# Substitutions in a nanobody against a Salix TF-B3 domain-containing protein

Target, a TF-B3 domain-containing protein from Salix (possibly one domain of it): MEVLMEKILSRTDIERRLAFPTSSRRAFSMLEGETAVYFEATDTIEKKWNFRLSRRSVITGDWLQFVREKGLKVGDKMFMWREEGATGVRYSVRAERQIFRVWVNVQ

Starting nanobody: QVQLVESGGGLAKPGGSLRLSCVATGTLFLIIFAGWYRQAPGKDRELVAEILLLGRIKYADSVKGRFTISRDDAKNAVYLQMSDLKSEDTAVYYCNIAVRRIPPHGFIFYEYWGQGTRVTVSS

Backbone model:
Amino acid sequence: MEVLMEKILSRTDIERRLAFPTSSRRAFSMLEGETAVYFEATDTIEKKWNFRLSRRSVITGDWLQFVREKGLKVGDKMFMWREEGATGVRYSVRAERQIFRVWVNVQ
Amino acid sequence: QVQLVESGGGLAKPGGSLRLSCVATGTLFLIIFAGWYRQAPGKDRELVAEILLLGRIKYADSVKGRFTISRDDAKNAVYLQMSDLKSEDTAVYYCNIAVRRIPPHGFIFYEYWGQGTRVTVSS
């Protein structure tokens, strides 16, 4: 298991696009000429989301649809990780919200 | 590792035809998604046509019935046949593809854009 991102969501993340750690973008091994990488991520209820990661470390694609469907808000915590499986790398996402000083999953 | 070569643009008269080609060169990849976009002066880039691996096709309303997208997987080529051209079709046309590398490593696809080919329809 490799954690790719753990961050508190900003207003820009909620409204336009998800800023992604540059160090984690390198895990996708983009070559010269490639403008973005598309990858499938699975959430905690096994729904699949198609994200687009640009060379400038910005996630788009299904991101705003994910924000709307999950009801994500500024201050929510976002997690992304990857795992090696029998058929290749799998990507997973999860969000948490702080309620009464306790973090709970946003399903 | 993958390079796109676009061709087939140029000058056309209203009612005329042009065929745009986009050939992806390189080894050990599979085209998953392909499309054509265009950008007219002073306007945003817009989708013209797209085709997915399973053959599902979408066209912009403005080109339905006049343009046809197709692909030839043996040649790694994507085509846009443009017929009944109108002055409104004047734009730079961009090929956009996403490829999966062979052997695959998860559900990961890499995006490429062509440099653009100019189409001018002069009345």
């Amino acid at each position: 298991m490799e954690v790719l991102m753990e961050k508190i969501l900003s207003r820009t993340d909620i409204e336009r696009r998800l800023a992604f750690p540059t160090s984690s973008r390198r895990a996708f091994s983009m070559l010269e000429g490639e403008t973005a990488v598309y990858f499938e991520a699975t959430d905690t209820i096994e729904k699949k989301w198609n994200f687009r990661l640009s060379r400038r470390s910005v996630i788009t694609g299904d991101w705003l649809q994910f924000v709307r469907e999950k009801g994500l808000k500024v201050g929510d915590k976002m997690f992304m990780w990857r795992e090696e499986g029998a058929t290749g790398v799998r990507y997973s996402v999860r969000a948490e919200r702080q309620i009464f000083r306790v973090w709970v999953n946003v399903q | 590792q993958v390079q796109l070569v676009e061709s087939g643009g140029g000058l056309a008269k209203p009612g005329g035809s042009l065929r745009l080609s986009c050939v992806a060169t390189g080894t050990l990849f599979l085209i998953i998604f392909a499309g054509w976009y265009r950008q007219a002066p002073g306007k945003d880039r817009e989708l013209v046509a797209e085709i997915l691996l399973l053959g599902r096709i979408k066209y912009a309303d403005s080109v339905k019935g006049r343009f046809t997208i197709s692909r030839d997987d043996a040649k790694n080529a994507v085509y846009l046949q443009m017929s009944d051209l109108k002055s409104e079709d004047t734009a730079v046309y961009y090929c956009n593809i996403a490829v999966r590398r062979i052997p695959p490593h998860g559900f990961i696809f890499y995006e490429y854009w062509g440099q653009g080919t100019r189409v001018t329809v002069s009345s």

The target site runs from helical Phe28 through a loop, Ser29 to Glu34, into a strand, Thr35 to Phe39. Arg52 and Tyr91 lie in other strands. The nanobody engages it mainly through CDR3, where Phe107, Phe109 and Glu111 pair backbone to backbone with the target, and Arg101, Tyr110 and Tyr112 meet the loop.

Numbering is sequential along each chain rather than by an antibody scheme. Residues 99 to 113 below are always the binder's, and all substitutions fall in its CDR3. Every structure and reported effect is computed, not measured. The starting nanobody is the first lead.

## 1. F109D/Y110H

For this binder, F109D/Y110H is predicted to hinder binding severely. Asp109 keeps the backbone hydrogen bond to target Tyr38 but stops packing against it. Tyr110 lies against target Met30, Glu34 and Val37 and hydrogen-bonds to the Phe28 backbone. His110 gains a bond to Glu34 but loses Met30 and Phe28, while Arg101 loses its bond to the target Ser29 backbone. A smaller, more polar ring may suit this partly hydrophobic patch poorly, though the new charge at 109 could also contribute.

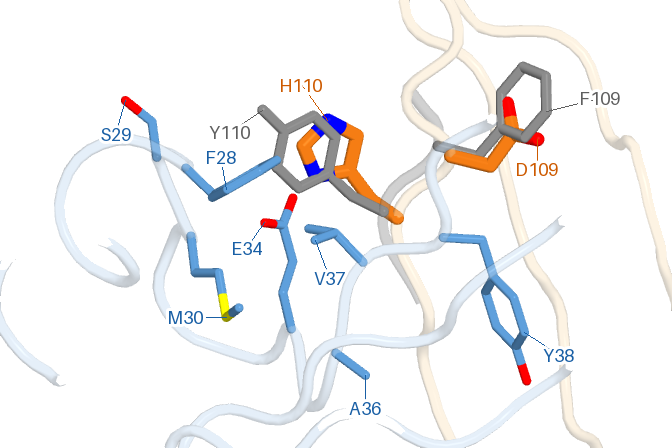
F109D/Y110H with old side chains in gray, new ones in orange and target residues, including Met30, Glu34, Val37 and Tyr38, in blue. Each close-up shows one of several predicted models, with close polar atoms joined by dashes; the discussion ignores those that don't recur across predictions.

## 2. Y110T/Y112P

For binding to the target, Y110T/Y112P is computed to be highly detrimental. The model cannot place the binder reliably. In the lead, Tyr112 rests on target Gly33 and Glu34 and hydrogen-bonds to the latter. Both rings facing the loop disappear here, and proline may also distort the backbone beside the strand-pairing Glu111.

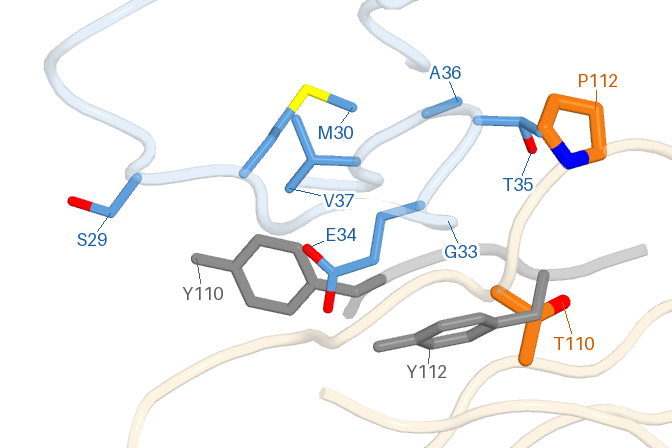
Y110T/Y112P laid onto the current lead's pose, near target Met30, Gly33, Glu34 and Val37.

## 3. R101I/Y110I

Our calculations indicate that R101I/Y110I strongly disfavors complex formation. No dependable binding geometry emerges. The lead's Arg101 forms a salt bridge with target Glu34, lies against Leu31 and bonds to the Ser29 backbone. Isoleucine can make neither polar interaction, and at 110 it replaces a flat ring with a short, branched chain. Either change could be responsible.

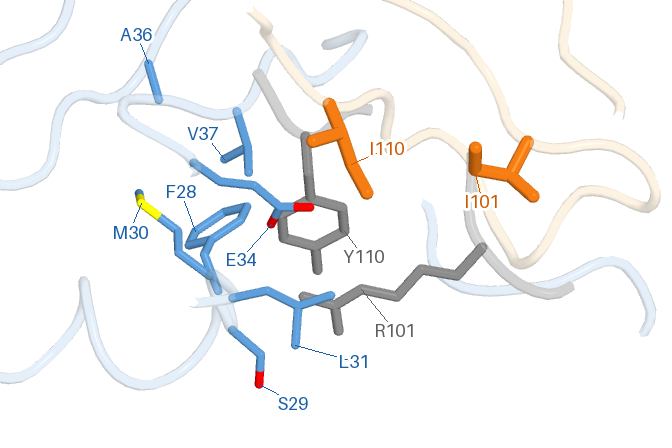
R101I/Y110I near target Ser29, Met30, Leu31, Glu34 and Val37.

## 4. F107G/F109L

With the current lead as the baseline, F107G/F109L keeps predicted affinity about level. Leu109 preserves both the backbone bond and the packing with target Tyr38. Gly107 gives up the backbone bond to target Glu40 and only grazes Tyr38, and His105 leaves target Glu84 and Val89. These contacts appear dispensable, although new packing of Ile108 on target Phe28 and Val37 may compensate. The lead is unchanged.

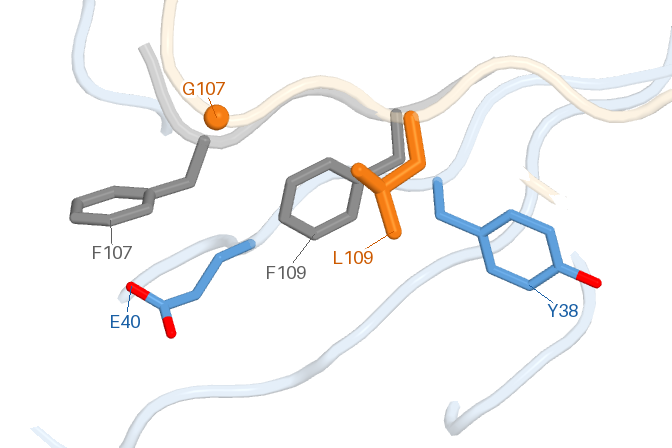
F107G/F109L beside target Tyr38 and Glu40.

## 5. H105T/F109M

When it comes to H105T/F109M, modelled binding stays roughly where it was. Met109 makes the same contacts with target Tyr38 as phenylalanine. Thr105 makes no lasting contact in place of those with target Glu84 and Val89, and the bond from Phe107 to target Glu40 goes too. This stretch of CDR3 again seems to contribute little, and the starting design remains the lead.

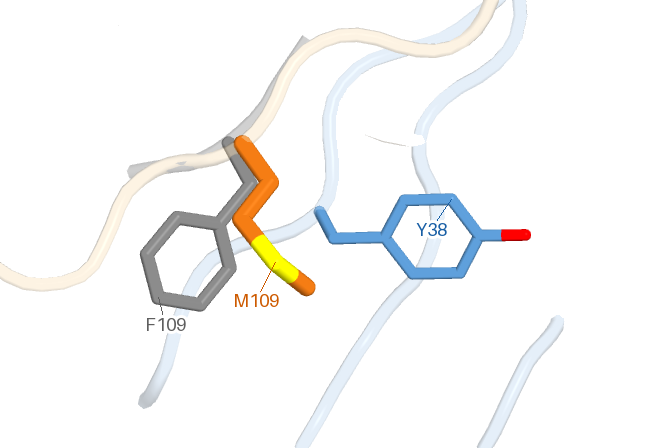
F109M beside target Tyr38.

## 6. F107W/Y112D

Swap in F107W/Y112D and the nanobody is expected to end up a much weaker binder. Its position on the target becomes uncertain. Aspartate removes the ring that covers target Gly33 and Glu34 and would bring a negative charge near that glutamate. This is a plausible cause, but a clash from the bulkier Trp107 cannot be excluded.

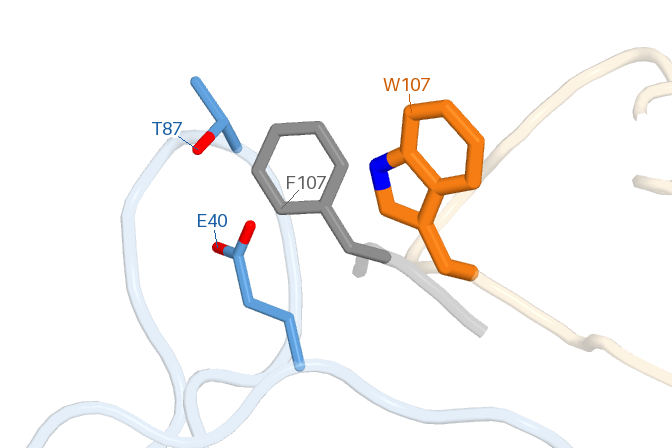
F107W laid onto the current lead's pose, near target Glu40 and Thr87.

## 7. I108V/Y110F

For this binder, I108V/Y110F is predicted to be about binding-neutral. Phe110 loses the hydrogen bond to the target Phe28 backbone but still lies against Met30, Glu34 and Val37, suggesting that the ring matters more than the hydroxyl. Where Ile108 packs against target Tyr91, the shorter valine only brushes Val37, Tyr38, Phe39 and Tyr91. Neither substitution is kept.

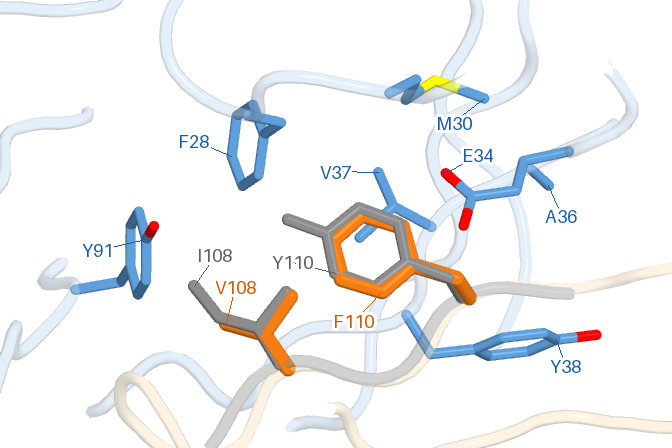
I108V/Y110F near target Phe28, Met30, Val37 and Tyr91.

## 8. I108L/Y110F

For binding to the target, I108L/Y110F is computed to be beneficial. Phe110 behaves as in design 7, while Leu108 extends the packing from target Tyr91 to Phe28, Val37 and Phe39. The two designs differ only at 108, so the advantage over design 7 belongs to leucine. Branching farther from the backbone probably lets it reach into this hydrophobic pocket. The gain comes even though His105 loses its target contacts and Phe107 its backbone bond. This design becomes the current lead.

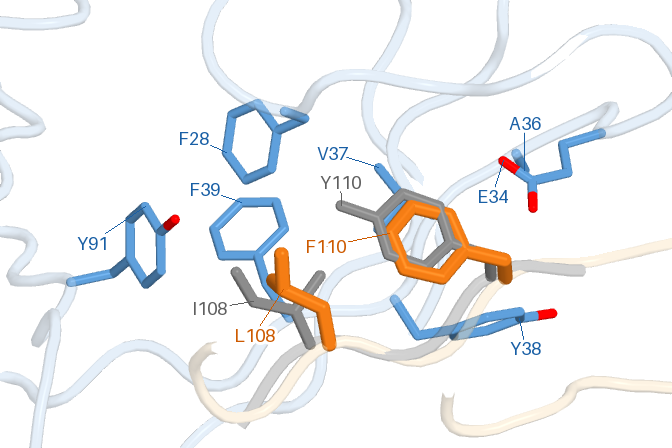
I108L/Y110F near target Phe28, Val37, Phe39 and Tyr91.

## 9. L108Q/F109W

Our calculations indicate that L108Q/F109W disfavors complex formation. Gln108 keeps target Phe39 and hydrogen-bonds to Tyr91 but loses Phe28 and Val37. Trp109 retains both interactions with target Tyr38. The likelier cost is thus a polar amide in the hydrophobic pocket, which the new bond and the returning contacts of His105 and Phe107 do not offset.

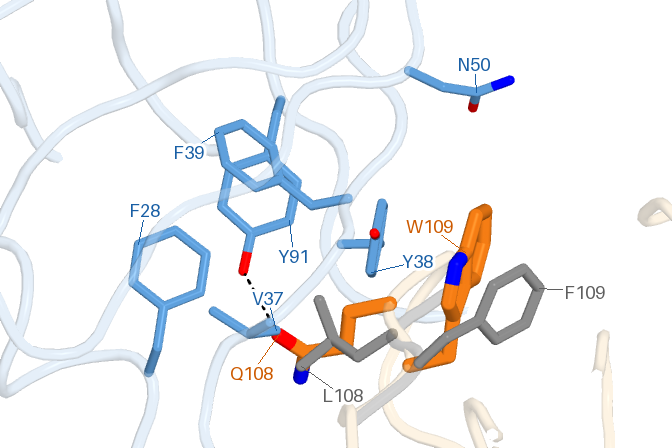
L108Q/F109W near target Phe28, Val37, Tyr38, Phe39 and Tyr91.

## 10. R100K/F109L

Against the current lead, R100K/F109L leaves predicted affinity near baseline. Neither arginine nor lysine at 100 holds a steady target contact, and the positive charge is conserved. Leu109 again reproduces the contacts of phenylalanine with target Tyr38, so an aromatic ring seems unnecessary there. Design 8 stays the lead.

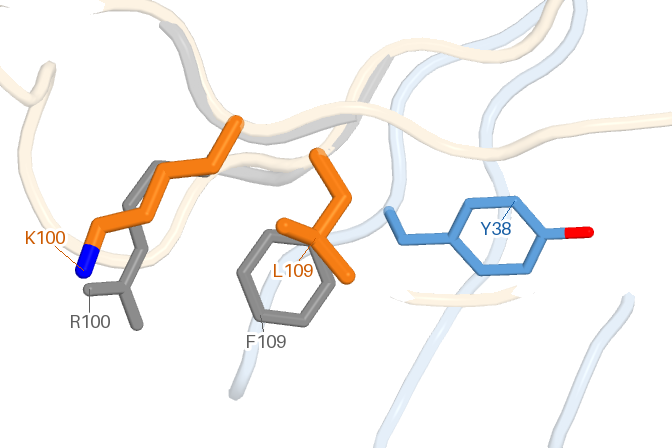
R100K/F109L with target Tyr38.

## 11. R101W/F110Y

With R101W/F110Y, modelled binding gets worse. Tyr110 packs as phenylalanine does, without recovering its bond to the target Phe28 backbone. Trp101 hydrogen-bonds to target Glu34 but forfeits the salt bridge and the contacts with Ser29 and Leu31. Since the starting design accommodates Tyr110, losing the arginine is the more probable cause.

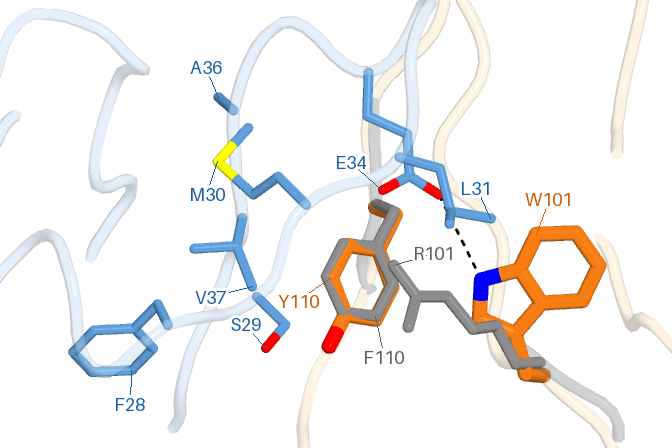
R101W/F110Y near target Ser29, Met30, Leu31, Glu34 and Val37.

## 12. R101F/F110M

Swap in R101F/F110M and the expected result is a far weaker binder. The prediction settles on no trustworthy arrangement. Phe101 offers target Glu34 neither a charge nor a hydrogen bond, and flexible Met110 may not reproduce the ring's fit against target Met30 and Val37. As in design 3, the two effects cannot be separated.

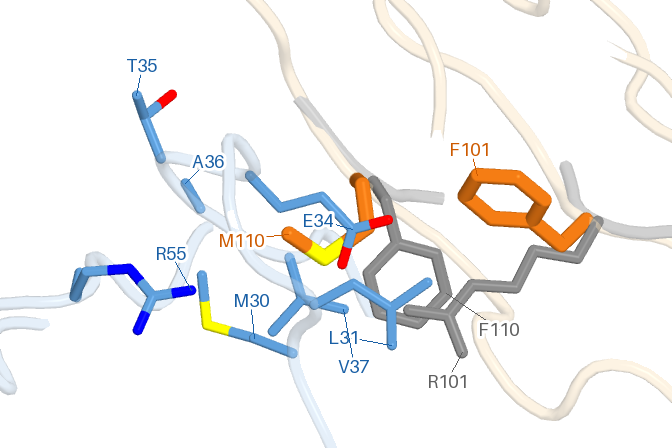
R101F/F110M laid onto the current lead's pose, near target Met30, Leu31, Glu34 and Val37.

## 13. L108T/Y112A

For this binder, L108T/Y112A is predicted to hinder binding greatly. With no reliable model of the complex, only the lead's contacts guide interpretation. Threonine is shorter and more polar than the leucine in the target's pocket, and alanine cannot replace the ring and hydrogen bond of Tyr112 at target Gly33 and Glu34. Two separate anchors are probably weakened at once.

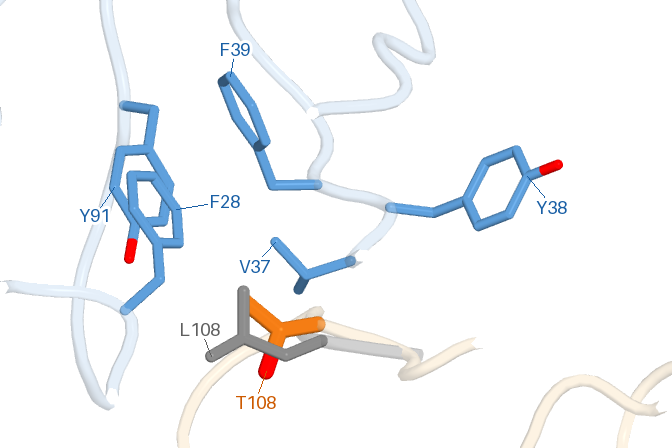
L108T near target Phe28, Val37, Phe39 and Tyr91.

## 14. L108E/E111D

For binding to the target, L108E/E111D is computed to be very detrimental. The binder's placement is again unresolved. In the lead, Glu111 pairs with the backbone of target Thr35 and Ala36, hydrogen-bonds to Thr35 and Tyr38, and forms a salt bridge with Arg52. Aspartate keeps the charge but may be too short for this network. Glu108 would meanwhile put a charge into the hydrophobic pocket, which could be damaging on its own.

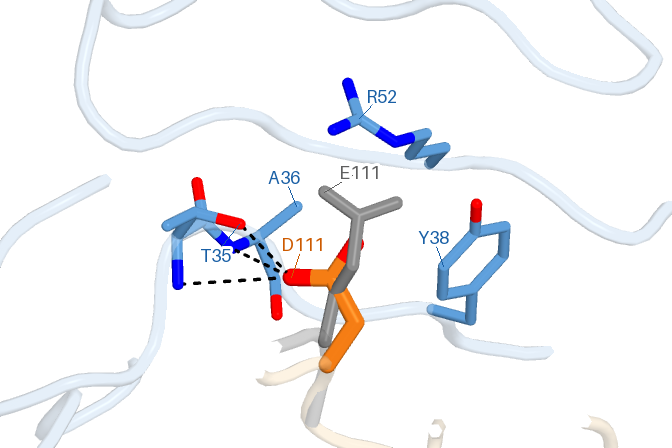
E111D near target Thr35, Ala36, Tyr38 and Arg52.

## 15. V99I/F109S

Our calculations indicate that V99I/F109S favors complex formation. Ser109 keeps the backbone bond to target Tyr38 while giving up the side-chain packing, and position 99 has no steady target contact before or after. The contacts do not explain the gain. Either substitution might help CDR3 adopt its bound shape, but neither is tested alone. Both carry forward into the new lead.

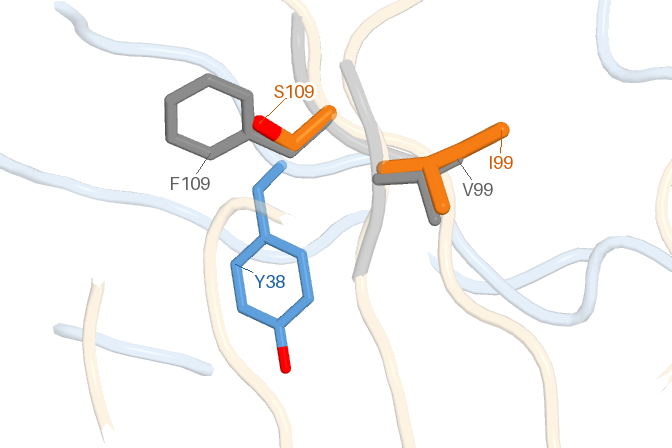
V99I/F109S with target Tyr38.

## 16. L108T/Y112N

Relative to the current lead, L108T/Y112N lowers predicted affinity. Thr108 still touches target Val37 and Tyr91 but no longer reaches Phe28 or Phe39. Asn112 only skims target Gly33 and Glu34, without the hydrogen bond of tyrosine. Both smaller side chains cover less of the target, which probably accounts for the loss.

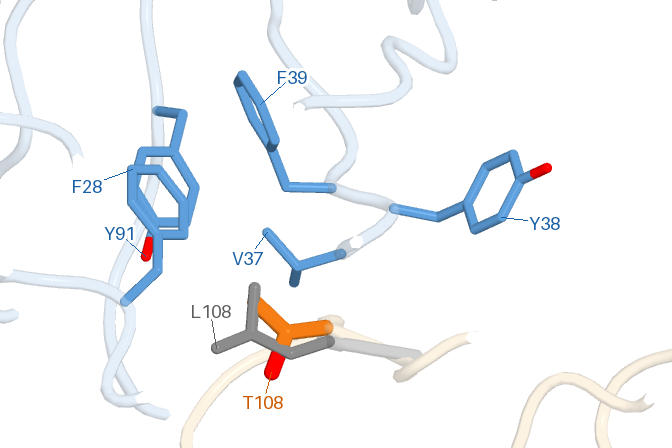
L108T near target Phe28, Val37, Phe39 and Tyr91.

## The final design

The best design overall is design 15, which carries V99I/I108L/F109S/Y110F and is predicted to bind better than the start.

Final nanobody: QVQLVESGGGLAKPGGSLRLSCVATGTLFLIIFAGWYRQAPGKDRELVAEILLLGRIKYADSVKGRFTISRDDAKNAVYLQMSDLKSEDTAVYYCNIAIRRIPPHGFLSFEYWGQGTRVTVSS

Its interface is modelled with confidence. Outside CDR3, the binder's Phe33 in CDR1 rests against target Tyr38, and framework Trp113 against target Thr35.

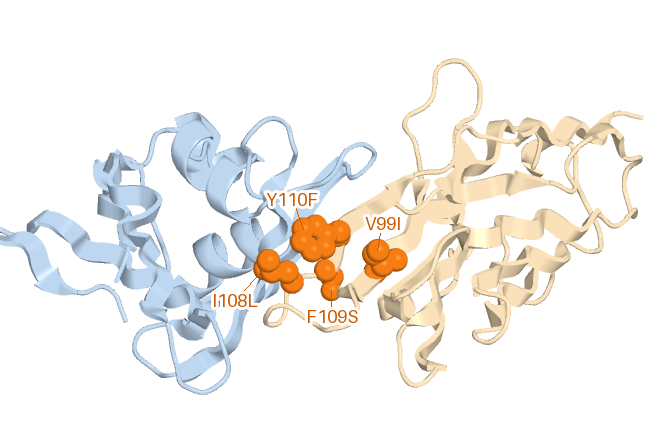
The final complex, with the target in pale blue, the binder in pale orange and side chains that differ from the start as orange spheres.

## What this target wants from a binder

The predictions favor a CDR3 that pairs with the target's Thr35 to Tyr38 strand through positions 109 and 111, with side chains anchored around it. Leucine is preferred at 108, in the pocket of target Phe28, Val37, Phe39 and Tyr91. Position 110 suits phenylalanine or tyrosine against target Met30, Glu34 and Val37.

They also favor keeping Arg101 paired with target Glu34, Glu111 paired with target Arg52, and Tyr112 over target Gly33 and Glu34. Every design that changes one of these three fares worse, though always alongside a second substitution.

Position 109 appears to need mainly its backbone bond, with serine, leucine, methionine and phenylalanine all accommodated. Positions 100, 105 and 107 tolerate lysine, threonine and glycine, respectively, and Ile99 accompanies Ser109 in the best design without a steady target contact.

The predictions argue against polar or charged residues at 108, anything but a six-membered aromatic ring at 110, and removing the charge at 101. Shorter side chains at 111 or 112 are likewise disfavored.